Editing a minibinder against a Flammeovirga Zn-ribbon protein

The target is the DUF2116 family Zn-ribbon domain-containing protein from Flammeovirga.

Target sequence: MIHKTCLACNTKIIKGRSDRKFCSESCRATYNYNLRKVKNNGITIHQEILKKNNKILKQLVPNGHGTIRKKLASELGYNFNYFTHFYKTNKGIYYFCYDFGFQPITKGSAEKMLVVQWQNYMERQQFDPWSRVVK

Starting minibinder sequence: MSEEMRETLETILEIAAILKRKYPDNEKIQNNVDDAIALANFLLRFGPQEQPIRVLISTIREVIRLVRAAQ

Here is the predicted structure of the unmutated complex.
Amino acid sequence: MIHKTCLACNTKIIKGRSDRKFCSESCRATYNYNLRKVKNNGITIHQEILKKNNKILKQLVPNGHGTIRKKLASELGYNFNYFTHFYKTNKGIYYFCYDFGFQPITKGSAEKMLVVQWQNYMERQQFDPWSRVVK
Amino acid sequence: MSEEMRETLETILEIAAILKRKYPDNEKIQNNVDDAIALANFLLRFGPQEQPIRVLISTIREVIRLVRAAQ
Repeated sequence: MIHKTCLACNTKIIKGRSDRKFCSESCRATYNYNLRKVKNNGITIHQEILKKNNKILKQLVPNGHGTIRKKLASELGYNFNYFTHFYKTNKGIYYFCYDFGFQPITKGSAEKMLVVQWQNYMERQQFDPWSRVVK
Repeated sequence: MSEEMRETLETILEIAAILKRKYPDNEKIQNNVDDAIALANFLLRFGPQEQPIRVLISTIREVIRLVRAAQ
């Protein structure tokens, strides 16, 4: 290891100190930009899915209370595999993407979503993931 | 949003209201008309967007098919 290569462009670094990592400030800036982008990729993907879900509910049910068909939400790109948190009631579970969520219901032959806005009293719910852990 | 598009969306809402009254017991018509109402109101509030417009057009085509089948 007599010399180093630039981390961004792989050009040999002949001049400068032996601990130099980049051949230019432009290469350093590009490398750091790409590193931050890769580091946040998983978080960003999930955030975008959750924000799209939230936007669909807010735009279709702006009053924070109403029913829409599952089919309509699906056609707009709602992803039912992703939610931030839930609220349990006697009648079922509300799945939230941030401040808007839905309870799955059926009316007649149609699968529907009872859309609600998050309310302060829902913060009182206590959930223990370990309640299902067996010895 | 153009005035022409706004008038079109408002006309769809008027037609939707008529269809809901005319076919009160037809579940498929009711569901698809409700979808069209939700989409039209969305577009009126937030402006035109490609995917909601595409879904609205598809929904209207389904309503037409269902109404023809009910006659």

Every structure and binding outcome here is a prediction from a computed model, not a measurement.

Q: Should the binder edit N32L be considered a gain for predicted binding?

A: No, it is predicted to lose binding. Asn32, on the binder's second helix, hydrogen bonds to the target's Arg69. Leucine cannot form that bond and only grazes the arginine, which probably explains the loss. The binder's Gln51 also loses contact with the target's Leu76. The starting design remains the current lead.

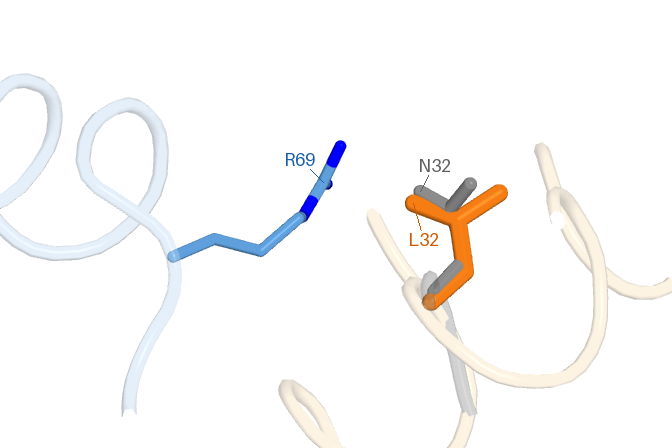
N32L beside the target's Arg69, with the old side chain in gray, the new one in orange and the target residue in blue. Only one of the repeated predictions is pictured each time, with dashes for its possible hydrogen bonds; only those that persist from model to model count as bonds in the text.

Q: Were the binder to carry D35E, how would it fare against the current lead?

A: Likely far worse. Asp35, on the second helix, forms a salt bridge with the target's Arg69 and rests against its Leu72. With glutamate, the binder can no longer be placed reliably on the target. The charge is unchanged, so the extra length seems to be the problem.

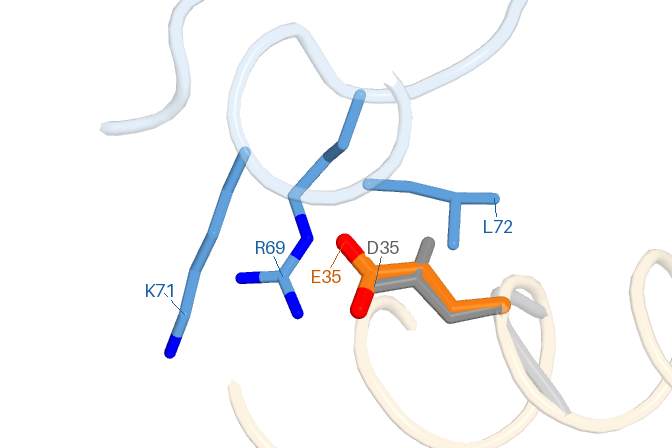
D35E laid onto the earlier design's pose, with the target's Arg69, Lys71 and Leu72.

Q: Does K28D render the binder less effective at binding the target?

A: No, it is predicted to be more effective, and this becomes the current lead. Neither side chain at this second-helix position touches the target steadily, so contacts do not explain the gain. Swapping positive charge for negative may suit the target's Arg69 and Lys112, which neighboring binder residues engage.

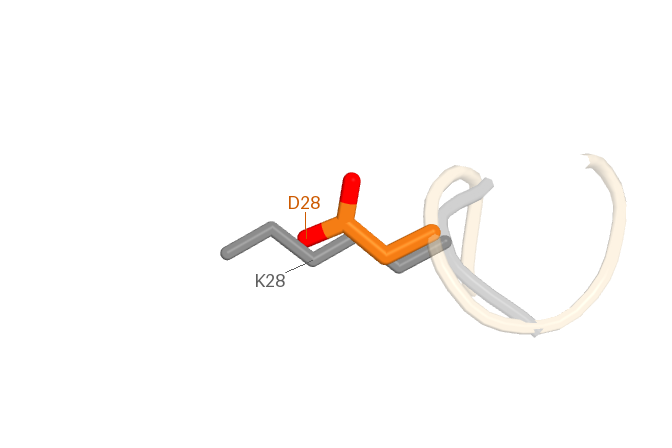
K28D, with no target residue close enough to be drawn.

Q: Relative to the current lead, would N31Q be expected to raise or lower binding?

A: Lower it, most likely by a lot. Asn31, on the second helix, lies against the target's Arg69 and hydrogen bonds to its Lys112. Glutamine offers the same amide one carbon farther out, yet no convincing complex emerges. Exact reach appears to matter here.

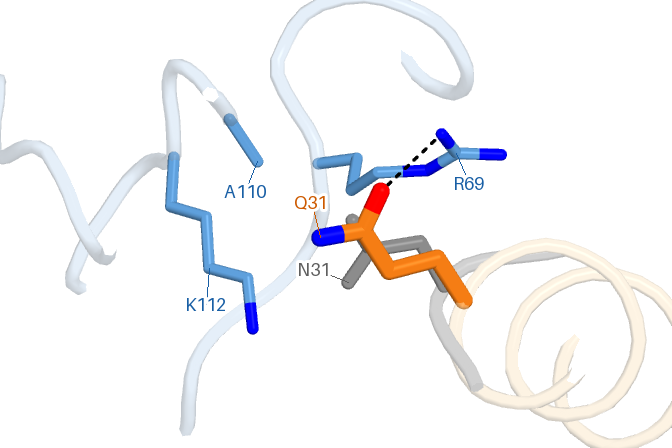
N31Q with the target's Arg69, Ala110 and Lys112.

Q: Could you tell me whether A16G and Q51R together improve affinity?

A: Yes, predicted affinity improves, and both edits join the current lead. Position 16, on the first helix, has no lasting target contact before or after. On the third helix, Arg51 keeps the hydrogen bond that Gln51 makes to the backbone of the target's Glu75 and regains contact with its Leu76, despite approaching its positively charged Lys52. That packing may help, but neither edit is tested alone, so neither can take the credit.

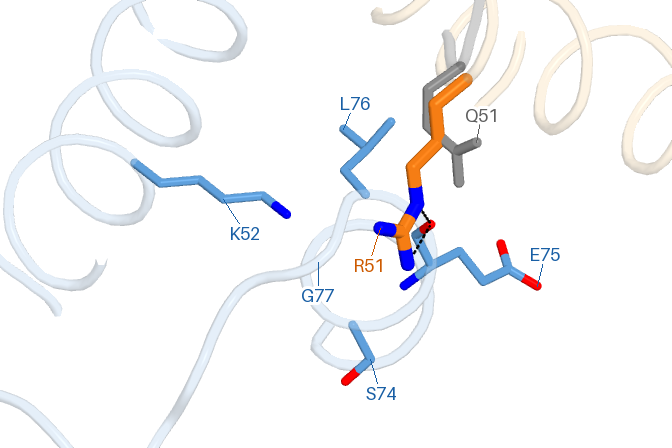
Q51R with the target's Lys52, Glu75 and Leu76.

Q: Should E3Q be considered a gain-of-binding edit?

A: No, its predicted effect is neutral, and it is not kept. Position 3, on the first helix, has no steady hold on the target with either side chain. Elsewhere, the binder's Phe42 picks up contact with the target's Leu60, without evident benefit.

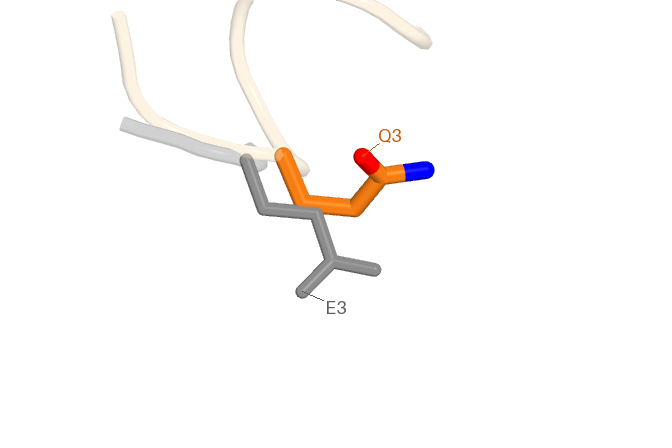
E3Q, with no target residue near enough to show.

Q: Were the binder to carry both F42N and R45Y, how would it compare with the current lead?

A: Likely far worse. Both edits sit on the second helix. Asn42 still touches the target's Gln59, as Phe42 does, but is smaller and polar. Tyr45 loses the contact that Arg45 makes with the target's Pro62. The cost could come from less hydrophobic surface at 42, the missing contact at 45, or both.

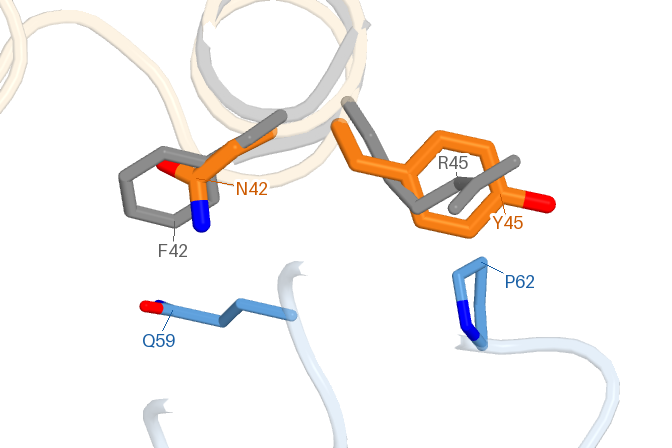
F42N and R45Y with the target's Gln59 and Pro62.

Q: Does L39F make the binder less effective?

A: Yes, it is predicted to be much less effective. Leu39, on the second helix, nestles against the target's Leu72 and Leu76. With phenylalanine, the model finds no dependable bound arrangement. The ring is also hydrophobic, so it is probably too bulky or poorly shaped for this patch.

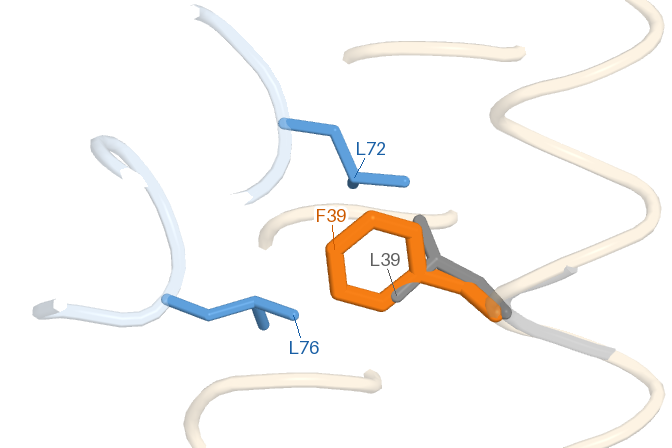
L39F laid onto the earlier design's pose, with the target's Leu72 and Leu76.

Q: Would N31S be expected to raise or lower binding relative to the current lead?

A: Lower it sharply, most likely. The binder's placement becomes uncertain. Serine can hydrogen bond, but it may be too short to reach the target's Lys112 while lying against its Arg69, as Asn31 does. Shortening this polar side chain is costly, just as lengthening it is.

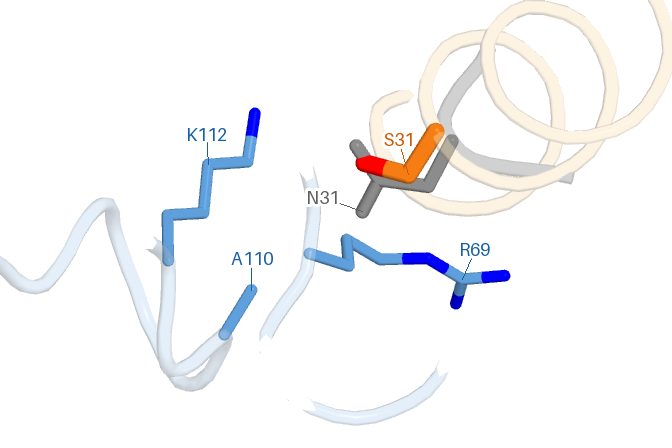
N31S with the target's Arg69, Ala110 and Lys112.

Q: Can you tell me whether D35E combined with F42W improves affinity?

A: No, predicted affinity drops steeply. In the current lead, Asp35 meets the target's Arg69 and Leu72, and Phe42 meets the target's Gln59. The variant has no trustworthy bound position. D35E alone has the same effect on the starting design, so this trial says little about tryptophan at 42.

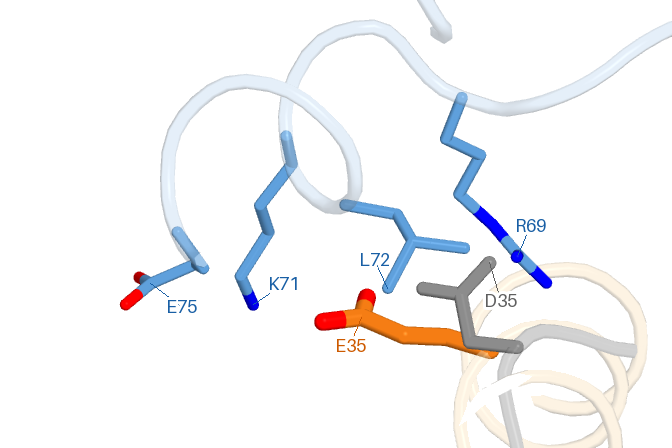
D35E with the target's Arg69, Lys71, Leu72 and Glu75.

Q: Should N31H count as a gain-of-binding edit?

A: No, it brings a large predicted loss. His31 still lies against the target's Arg69 and also touches its Ala110, but the hydrogen bond to its Lys112 disappears. The binder's Glu27 also loses its bond to the backbone of the target's Ser109. The added packing seems a poor substitute for well-placed hydrogen bonds.

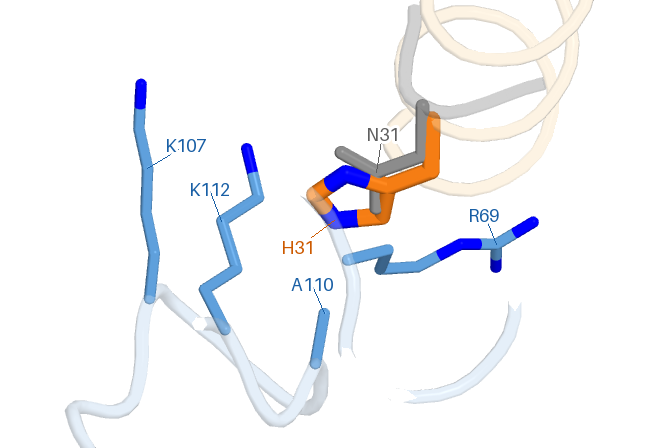
N31H with the target's Arg69, Lys107, Ala110 and Lys112.

Q: Does F42L render the binder less effective at binding the target?

A: No, it is predicted to be far more effective, and it joins the current lead. Where Phe42 touches the target's Gln59, Leu42 reaches both that residue and the target's Leu60. The binder's Glu27 also settles against the target's Gly108. A compact hydrophobic side chain may fit this target helix better than a ring. Touching Leu60 is unlikely to be the whole reason, since Phe42 does so in the E3Q trial without a gain.

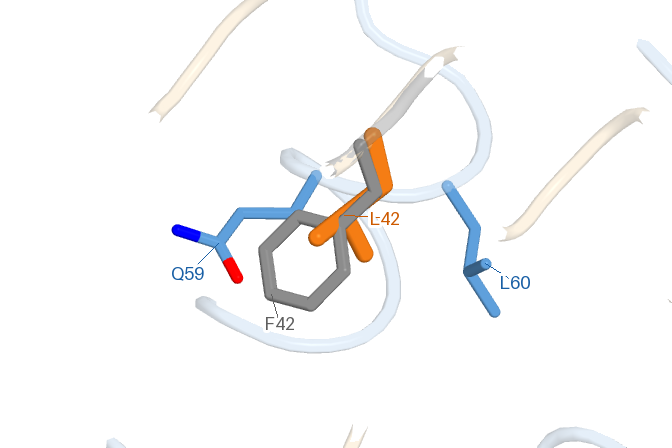
F42L with the target's Gln59 and Leu60.

Q: Relative to the current lead, would R51K be expected to raise or lower binding?

A: Neither; binding would likely be about the same, so Arg51 stays. Lys51 still rests on the target's Leu76 and sits near its Lys52, but loses the hydrogen bond to its Glu75 backbone. That bond appears dispensable.

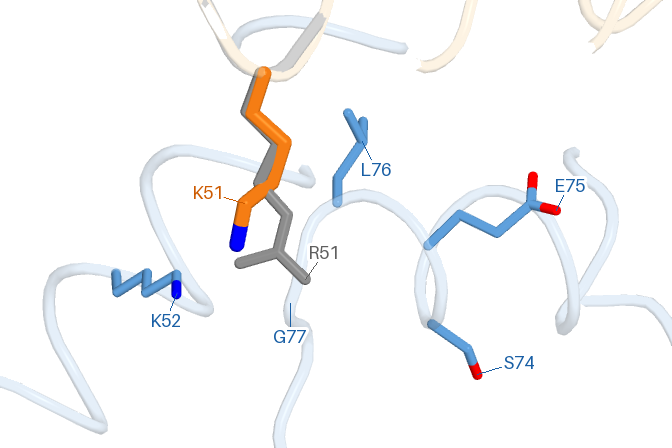
R51K with the target's Lys52, Glu75 and Leu76.

Q: Could you tell me whether L39E improves the binder's affinity?

A: No, predicted affinity falls a long way, and the model cannot settle on how the binder sits. The edit puts a charge where Leu39 meets the target's Leu72 and Leu76. Burying a carboxylate against leucines means shedding water without gaining a polar partner, a plausible cause of the loss.

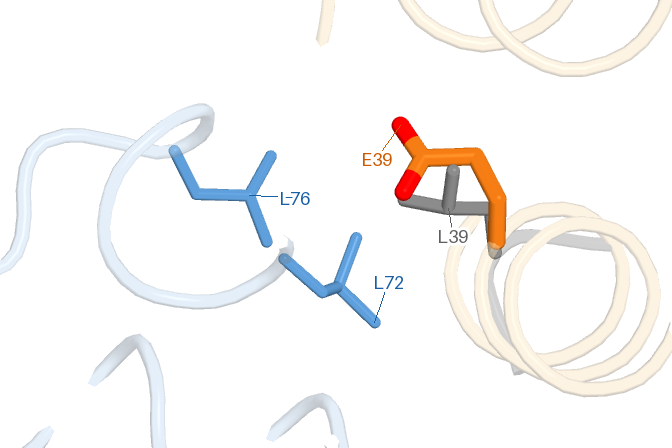
L39E laid onto the earlier design's pose, with the target's Leu72 and Leu76.

Q: Were the binder to carry R45L, how would it fare?

A: Likely on par with the current lead, which stays as it is. Leu45 leans on the target's Pro62 just as Arg45 does. This suggests that the proline needs only an aliphatic surface, and that arginine's charge adds little.

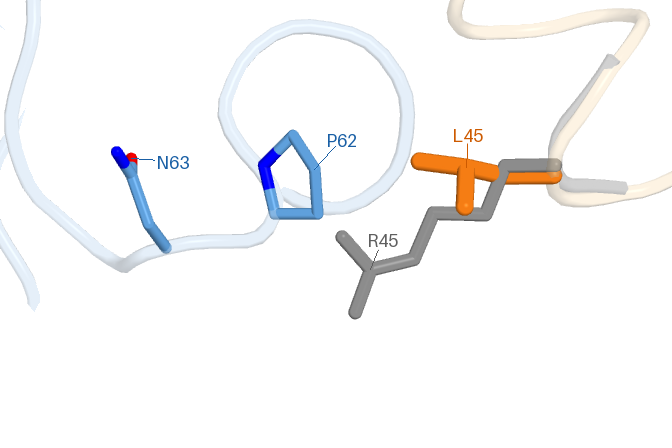
R45L with the target's Pro62 and Asn63.

Q: Does F46N make the binder less effective?

A: No; it is predicted to be about equally effective, and the edit is not kept. On the second helix, Asn46 preserves the contact of Phe46 with the target's Gln59, while the binder's Arg45 gains a hydrogen bond to that glutamine's backbone. Either the ring contributes little or the new bond makes up for it.

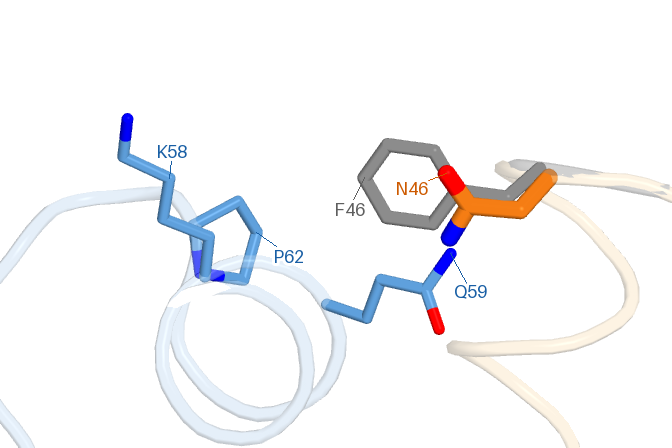
F46N with the target's Lys58, Gln59 and Pro62.

Q: Would V55I be expected to raise or lower binding?

A: Neither; it would likely leave binding unchanged, and the current lead keeps Val55. Both side chains at this third-helix position sit against the target's Glu75 and Leu76. There seems to be room for the extra carbon, but no reward for it.

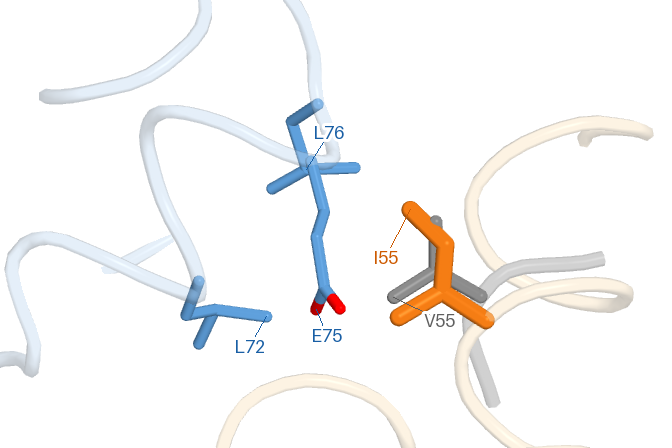
V55I with the target's Leu72, Glu75 and Leu76.

Q: Can you tell me whether R51M improves affinity?

A: No, predicted affinity holds steady, and the current lead is unchanged. Met51 keeps the contact with the target's Leu76, while shedding both the hydrogen bond to its Glu75 backbone and the like charge near its Lys52. Those changes could offset each other, but arginine, lysine and methionine all fare alike, which points to their shared packing as the useful feature.

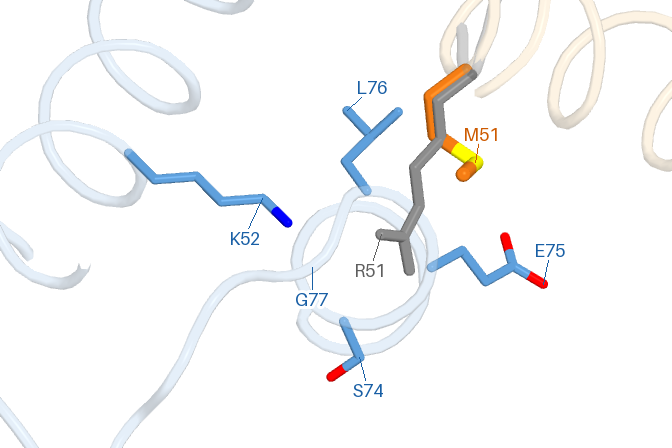
R51M with the target's Lys52, Glu75 and Leu76.

The best design overall carries A16G, K28D, F42L and Q51R. Its interface is modelled with confidence, and it is predicted to bind far better than the starting design.

Final sequence: MSEEMRETLETILEIGAILKRKYPDNEDIQNNVDDAIALANLLLRFGPQERPIRVLISTIREVIRLVRAAQ

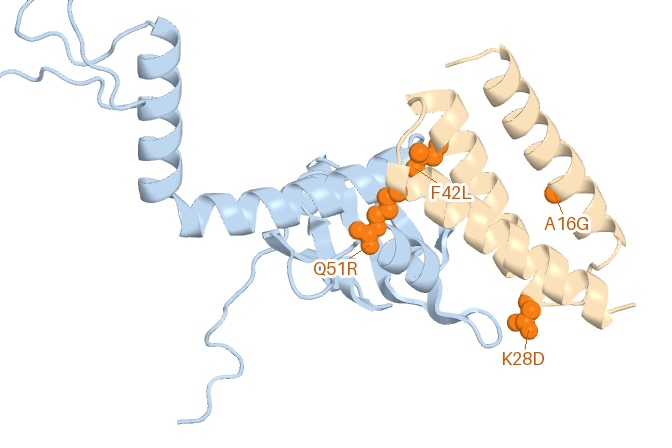
The whole final complex, with the target in pale blue, the binder in pale orange and the side chains that differ from the start as orange spheres.

The predictions favor a binder whose second helix offers precisely sized polar groups to the target's Arg69 and Lys112. That means Asn31, Asn32 and Asp35 on the binder, with its Glu27 bonding to the target's loop at Ser109. Even conservative replacements at 31 and 35 are costly, and leucine at 32 is disfavored. Aspartate is preferred to lysine at 28, possibly through longer-range charge effects.

Farther along that helix, the predictions favor leucine at 39, against the target's Leu72 and Leu76, and leucine at 42, against its Gln59 and Leu60. Phenylalanine does much worse at both positions. Glutamate at 39 is also best avoided, as is the pairing of Asn42 with Tyr45.

The remaining tested contact positions on the binder are more forgiving. The predictions accept arginine or leucine at 45, phenylalanine or asparagine at 46, arginine, lysine or methionine at 51, and valine or isoleucine at 55. Across these choices, the binder stays in touch with the target's Pro62, Gln59 and Leu76.